The target is Hfq from Saccharibacillus, an RNA chaperone of the kind that helps small bacterial RNAs pair with their messengers. The site is a set of strands with neighboring loops and a short helical stretch, offering both backbone hydrogen bonds and nonpolar side chains.

Target sequence: MSNGTSGEPKSSFNQDDQLRQLLESGKECTVITTNGVRVQGKIEAFDRFVIVVRMSAGKQSLIYKHAVSTVVAEKVK

The starting design is a minibinder of 71 residues: SPAWAALRAVRKELRRLGIIHAIVERDEDGNYRITFYGANGKSITVTIKASKVSPRAILKAVIKEHKLLPN

The predicted pose of the binder on its target:
Amino acid sequence: MSNGTSGEPKSSFNQDDQLRQLLESGKECTVITTNGVRVQGKIEAFDRFVIVVRMSAGKQSLIYKHAVSTVVAEKVK
Amino acid sequence: SPAWAALRAVRKELRRLGIIHAIVERDEDGNYRITFYGANGKSITVTIKASKVSPRAILKAVIKEHKLLPN
Repeated sequence: MSNGTSGEPKSSFNQDDQLRQLLESGKECTVITTNGVRVQGKIEAFDRFVIVVRMSAGKQSLIYKHAVSTVVAEKVK
Repeated sequence: SPAWAALRAVRKELRRLGIIHAIVERDEDGNYRITFYGANGKSITVTIKASKVSPRAILKAVIKEHKLLPN
């Protein structure tokens, strides 16, 4: 079903479906914060409040969902 | 990981301090090295022993370092 505007959602974006797809696929992605910080890696986990991105062995970023602007899937650099 | 649970537990307090995300690493001794990033473009780094990581320990360390980063 294409994006309809009926149903009047209070929030602007359904991130959880996108995050679930990225988690399941293992695709590399970039999470962009509201102040423009770019965090690149693979989604390792998420819940209602946070996203965990694996950036490298032993290095992980926790991003608070209230500070996420955009999540973009991208190819490995 | 116990660091993620602690960071989730104090998310509102960290939000009030302007923190929007954190990078968590393990150093050579197995300690957590956590770098917090704020909306003002500044960051702070704290090291917390894995046995002592807790919501209170994180907040205490961040508040100490935040006083060194003027608004």

Changes in binding are judged from computed structures, so neither the structures nor the outcomes are laboratory measurements.

At the start, the binder's first strand pairs with a target strand: binder Ile20, Ala22 and Val24 form backbone hydrogen bonds with target Tyr64, Leu62 and Gln60, respectively. Alongside, the binder's first helix lays Trp4, Leu7, Arg8, Arg11 and Arg15 against the target. Each variant is made from, and compared with, the best design so far, called the incumbent.

## Arg15Ala and Ala22Ser

What happens when the binder takes Arg15Ala in its first helix and Ala22Ser in its first strand? The variant ranks far worse. In the incumbent, Arg15 rests against target His66, while Ala22 hydrogen-bonds to target Ser61 and Leu62. The variant cannot be placed reliably on the target. Losing the long arginine or adding a hydroxyl at the strand pairing could each be responsible.

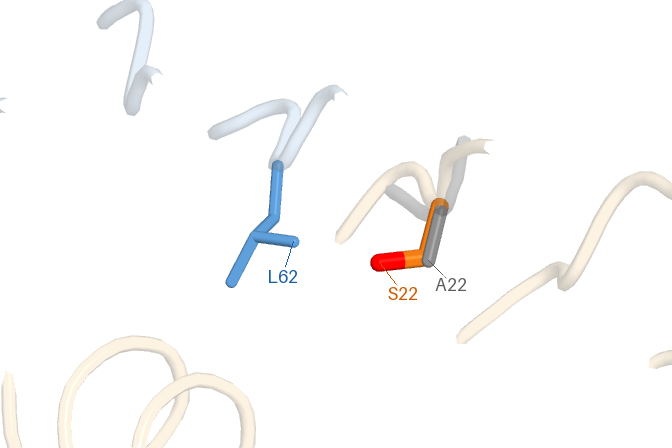
Ala22Ser near target Leu62, with the old side chain gray, the new one orange and the target blue. Throughout, dashed lines are the polar contacts of just the one model drawn; the text goes by what most predictions agree on, which may be fewer bonds.

## Arg11Phe and Arg15His

How do two rings fare in the first helix, with Arg11Phe and Arg15His? Together they are expected to hurt, and the incumbent stays. Binder Phe11 keeps the arginine's contacts with target Phe49 and Tyr64 and adds Val50. Binder His15 lies against target Tyr64 instead of His66. Giving up His66 may outweigh the added packing, though neither swap is tested alone.

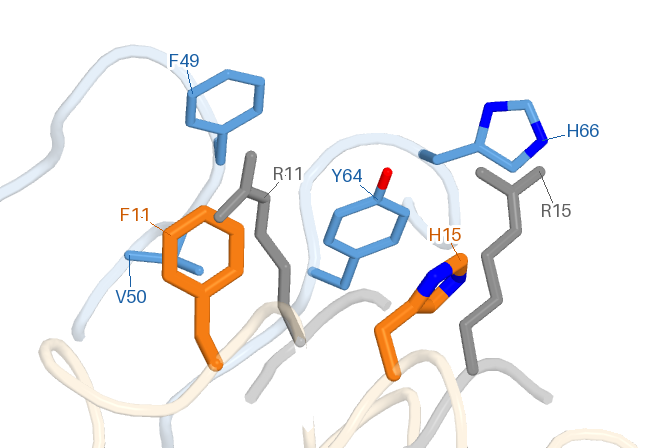
Arg11Phe and Arg15His with target Phe49, Val50, Tyr64 and His66.

## Arg11Tyr and Ile20Phe

What about Arg11Tyr in the helix, paired with Ile20Phe in the strand? This variant is predicted to bind much worse and is dropped. Before the swaps, binder Arg11 touches target Phe49 and Tyr64, and binder Ile20 fits against target Thr33 and Ala67. Afterward, no dependable arrangement of the complex emerges. Either bulky ring might crowd this end of the strand pairing.

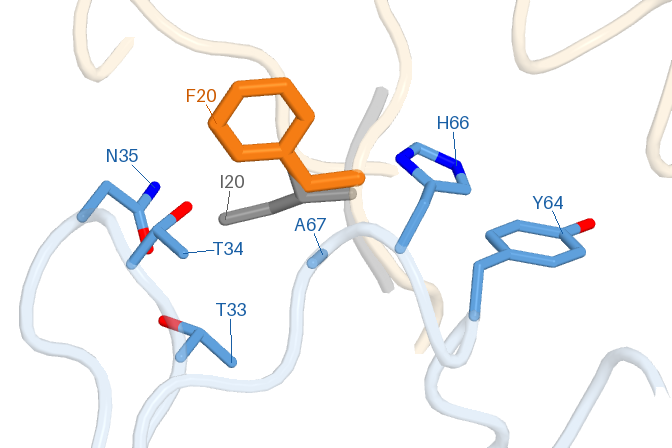
Ile20Phe among target Thr33, Asn35, Tyr64, His66 and Ala67.

## Leu7Ile and His21Glu

How does the design respond to Leu7Ile in the helix and His21Glu in the strand? It ranks worse, so neither is kept. Binder Leu7 originally sits on target Leu62, and binder His21 on target Val37 and Ile63. The new contacts are too uncertain to read. A negative charge may suit that nonpolar patch poorly, or isoleucine, which branches close to the backbone, may fit the helix less well.

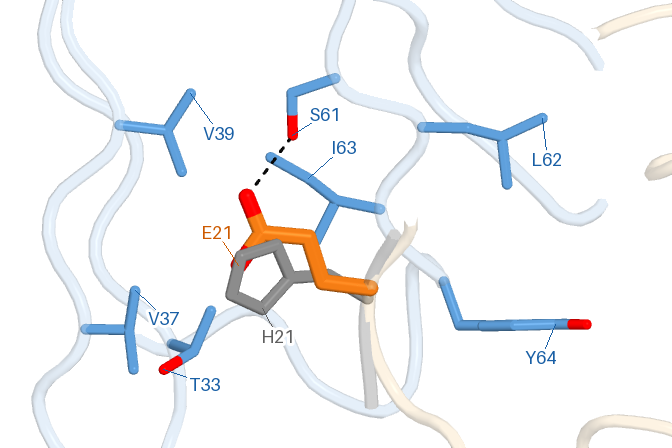
His21Glu with target Val37, Val39, Ser61 and Ile63.

## Ala9Gly and Ile63Ala

What comes of trimming side chains, with Ala9Gly in the binder's first helix and Ile63Ala in its second? The pair is predicted to be neutral, and the incumbent remains. Neither position holds a consistent contact with the target before or after, which probably explains the indifference.

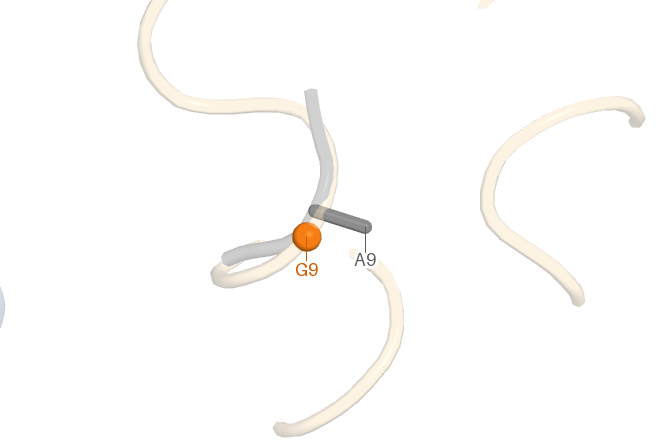
Ala9Gly, with no target residue near enough to be drawn.

## Ile23Gln

What does a polar swap in the first strand, Ile23Gln, do? It is predicted to be harmless, but is not adopted. Both isoleucine and glutamine lie against target Lys59. Lysine has a long hydrocarbon stem and a charged tip, so it can plausibly accommodate either neighbor.

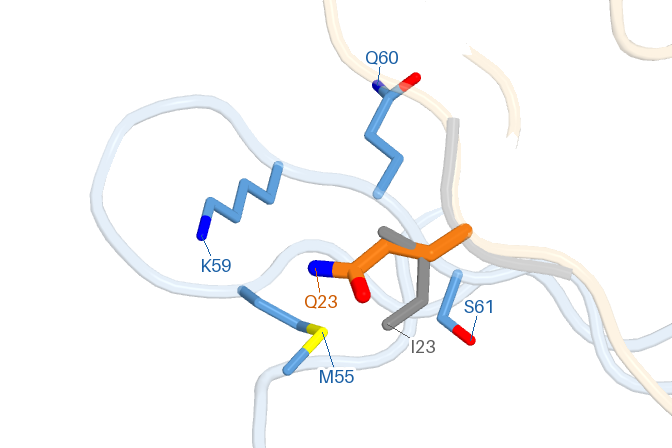
Ile23Gln beside target Met55, Lys59, Gln60 and Ser61.

## His21Gln and Gly38Lys

Where does the binder land with His21Gln in its first strand and Gly38Lys in its second? It ranks better and becomes the incumbent, carrying both swaps forward. Binder Gln21 trades histidine's packing against target Val37 and Ile63 for a hydrogen bond to target Ser61, while binder Ala22 loses its own bond to that serine. Binder Lys38 only grazes target Asn35, where glycine made a backbone hydrogen bond. Glutamine's amide is a natural partner for a serine hydroxyl, but the gain cannot be assigned to either swap alone.

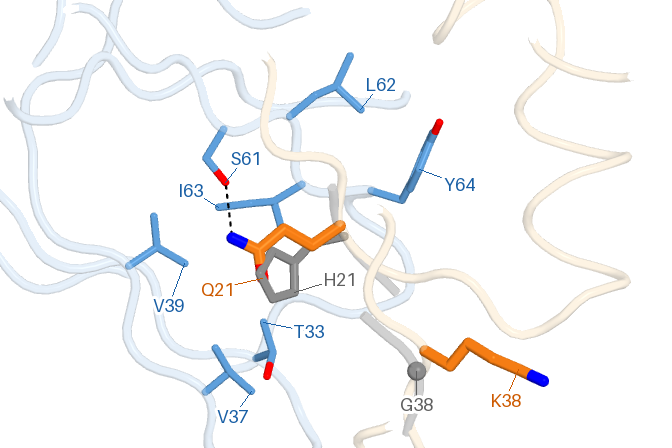
His21Gln and Gly38Lys, with target residues including Val37, Ser61 and Ile63.

## Gln21Trp

What if the same strand position grows a large ring, through Gln21Trp? The variant ranks about the same, and glutamine stays. Tryptophan gives up the hydrogen bond to target Ser61 and spreads over target Val37, Val39, Ser61 and Ile63. Broader packing seems to compensate for the lost polar contact.

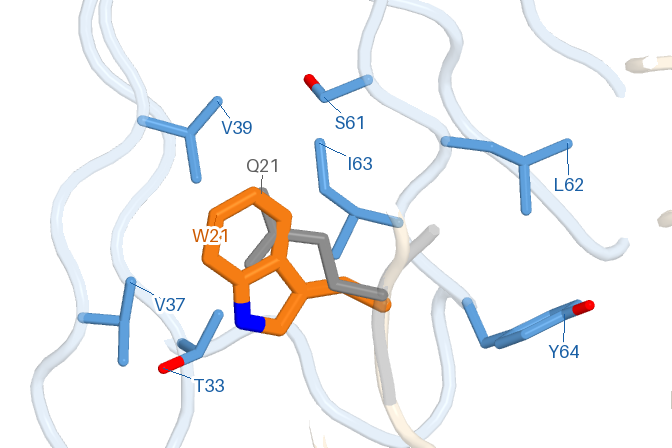
Gln21Trp with target Val37, Val39, Ser61 and Ile63.

## Leu14Phe

Does Leu14Phe, in the first helix, change the picture? It is predicted to make no real difference and is left behind. Leucine only brushes target Tyr64, and phenylalanine does the same, so the larger side chain apparently finds no extra surface to cover.

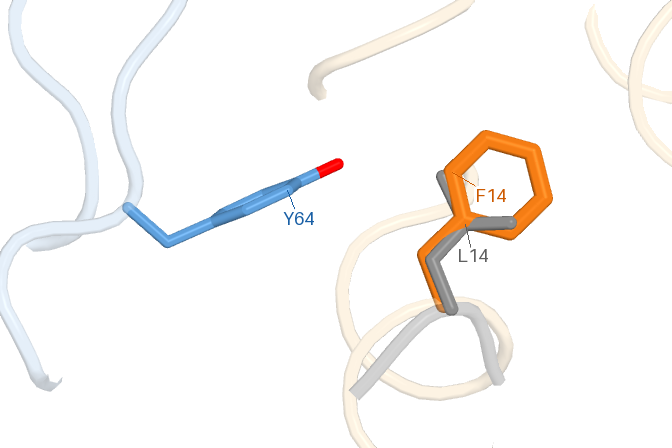
Leu14Phe near target Tyr64.

## Leu7Phe and Arg11His

How do Leu7Phe and Arg11His, a helical turn apart, fare together? They are predicted to be neutral, leaving the incumbent in place. Binder Phe7 extends leucine's contact with target Leu62 to Val50 and Tyr64. Binder His11 still meets target Phe49 and Tyr64 and adds a backbone hydrogen bond to the latter. Elsewhere, binder Ser1 bonds to target Gln60 and binder Gln21 reaches target Ile63, while binder Arg8 leaves target Val50. The added contacts do not explain the unchanged ranking.

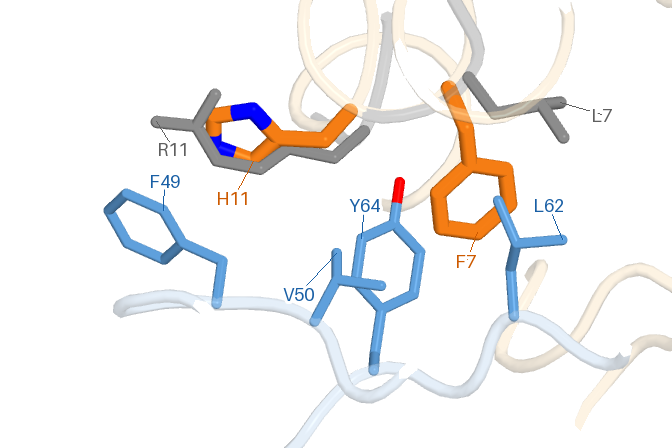
Leu7Phe and Arg11His with target Phe49, Val50, Leu62 and Tyr64.

## Arg8Lys and Glu25Asp

What follows from two swaps that preserve charge, Arg8Lys in the helix and Glu25Asp in the strand? The variant ranks level with the incumbent and is not kept. Binder Lys8 retains the contact with target Val50 and forms a salt bridge to target Asp47. The shorter binder Asp25 hardly reaches target Lys59, against which glutamate rested. A gain and a loss may cancel, or both may be minor.

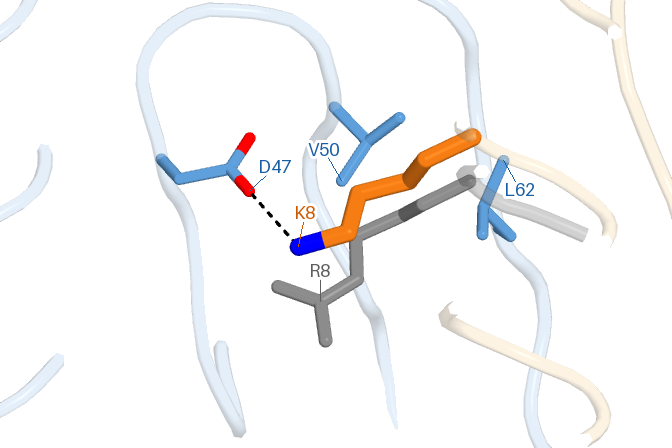
Arg8Lys beside target Asp47, Val50 and Leu62.

## Arg11Leu

What does Arg11Leu do by itself in the first helix? It is predicted to bind far better, and this variant becomes the incumbent. Arginine lay against target Phe49 and Tyr64. Leucine settles among target Val50, Leu62 and Tyr64, with a backbone hydrogen bond to that tyrosine. Binder Arg15 also gains a backbone hydrogen bond to target Tyr64, and binder Gln21 now touches target Ile63, although binder Arg8 loses target Val50.

The likely lesson is that this hydrophobic patch prefers a compact, nonpolar side chain to a long, charged one. The rings tried here may fit less neatly, but each came with a second swap that could have masked its effect.

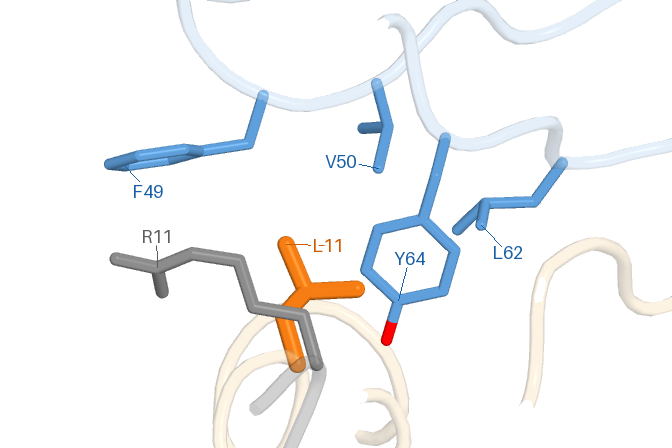
Arg11Leu with target Phe49, Val50, Leu62 and Tyr64.

## Leu14Tyr and Ile19Val

What is the effect of Leu14Tyr in the helix together with Ile19Val in the following loop? The pair is predicted to be strongly deleterious and is discarded. Binder position 14 loses its faint contact with target Tyr64, and binder Val19 only skims that ring, where isoleucine packed against it. The losses spread: binder Leu11 leaves target Val50, binder Arg15 loses its backbone bond to target Tyr64, and binder Ile23 leaves target Lys59. This suggests that one or both swaps shift how the binder sits.

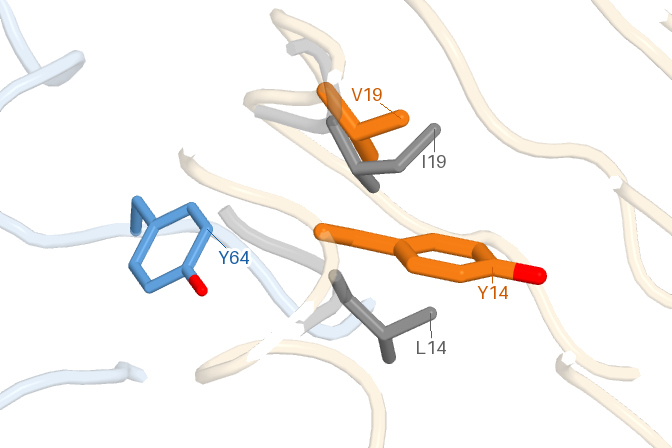
Leu14Tyr and Ile19Val near target Tyr64.

## Trp4Ile

How does Trp4Ile, near the beginning of the first helix, turn out? It is expected to help, and it joins the incumbent. Tryptophan touched target Val52 and Leu62, whereas isoleucine touches Val52 and Gln60. The smaller side chain preserves a nonpolar contact and may let the helix sit more comfortably, though the contacts alone do not establish why.

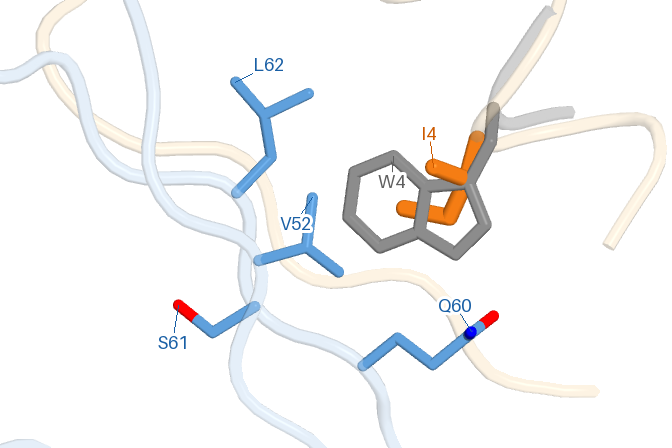
Trp4Ile with target Val52, Gln60, Ser61 and Leu62.

## Ala22Leu

What happens when Ala22Leu enlarges a side chain within the paired strand? The swap is predicted to be neutral, so alanine stays. Leucine preserves the backbone pairing with target Leu62, packs against that residue and adds a backbone hydrogen bond to target Ser61. Binder Ile23 also reaches target Met55. There appears to be room here, but filling it brings no predicted advantage.

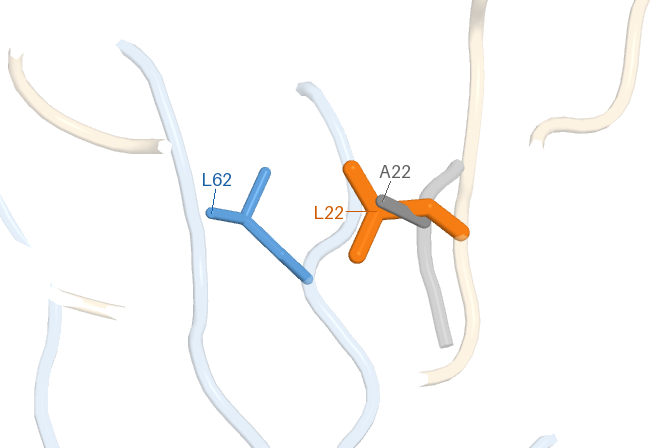
Ala22Leu beside target Leu62.

## Ile19Leu

Does moving a side-chain branch matter, with Ile19Leu in the binder's loop? The variant ranks about the same and is not adopted. In the current incumbent, Ile19 makes only glancing contact with target Tyr64, as does its replacement. Their matching size and nonpolar character probably make them interchangeable.

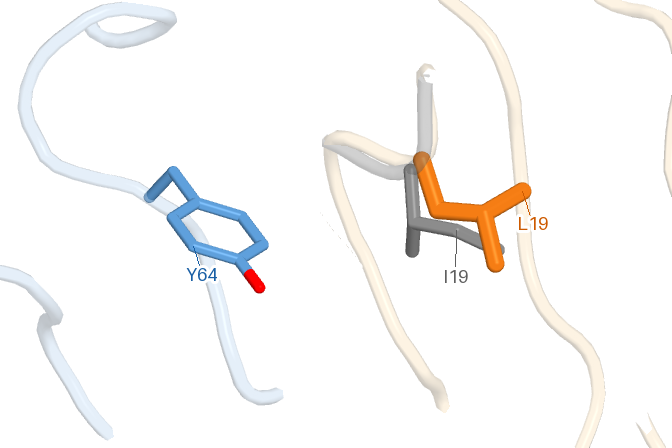
Ile19Leu near target Tyr64.

## The resulting design

The best design overall carries Trp4Ile, Arg11Leu, His21Gln and Gly38Lys. It ranks far better than the start, and its interface is predicted with confidence.

Final sequence: SPAIAALRAVLKELRRLGIIQAIVERDEDGNYRITFYKANGKSITVTIKASKVSPRAILKAVIKEHKLLPN

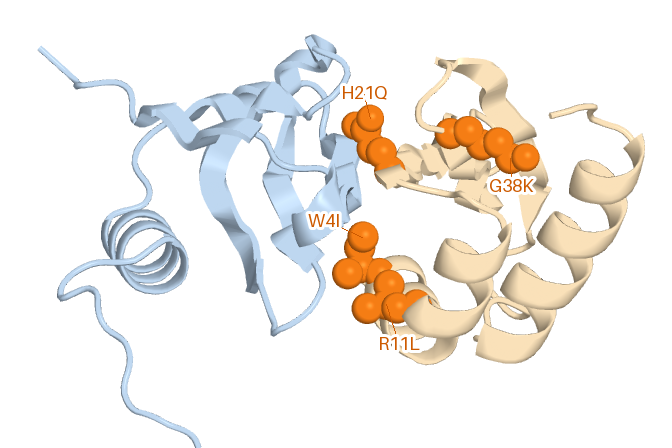
The whole final complex, with the target pale blue, the binder pale orange and the side chains that differ from the start as orange spheres.

## What this target wants

The predictions favor a binder that pairs a strand with the target and covers the adjacent hydrophobic patch with a helix. Binder Ile20, Ala22 and Val24 supply the backbone pairing with target Tyr64, Leu62 and Gln60. Binder position 21 accepts either glutamine, bonding to target Ser61, or a broadly packing tryptophan. Position 22 tolerates alanine or leucine, and position 23 isoleucine or glutamine.

On the helix, the clearest preference is for medium-sized aliphatic side chains. In the final model, binder Leu11 meets target Phe49, Val50, Leu62 and Tyr64, binder Ile4 meets target Val52 and Gln60, and binder Leu7 covers target Leu62. Long, basic residues flank them: binder Arg8 forms a salt bridge with target Asp47, as lysine also can, and binder Arg15 hydrogen-bonds to target Tyr64 and His66.

The predictions disfavor several binder combinations: Ala15 with Ser22, Phe11 with His15, Tyr11 with Phe20, Ile7 with Glu21, and Tyr14 with Val19. These warnings apply to the pairs, since none of those swaps is isolated. Nor do the predictions reward bulk for its own sake, as larger side chains repeatedly add contacts without improving the ranking.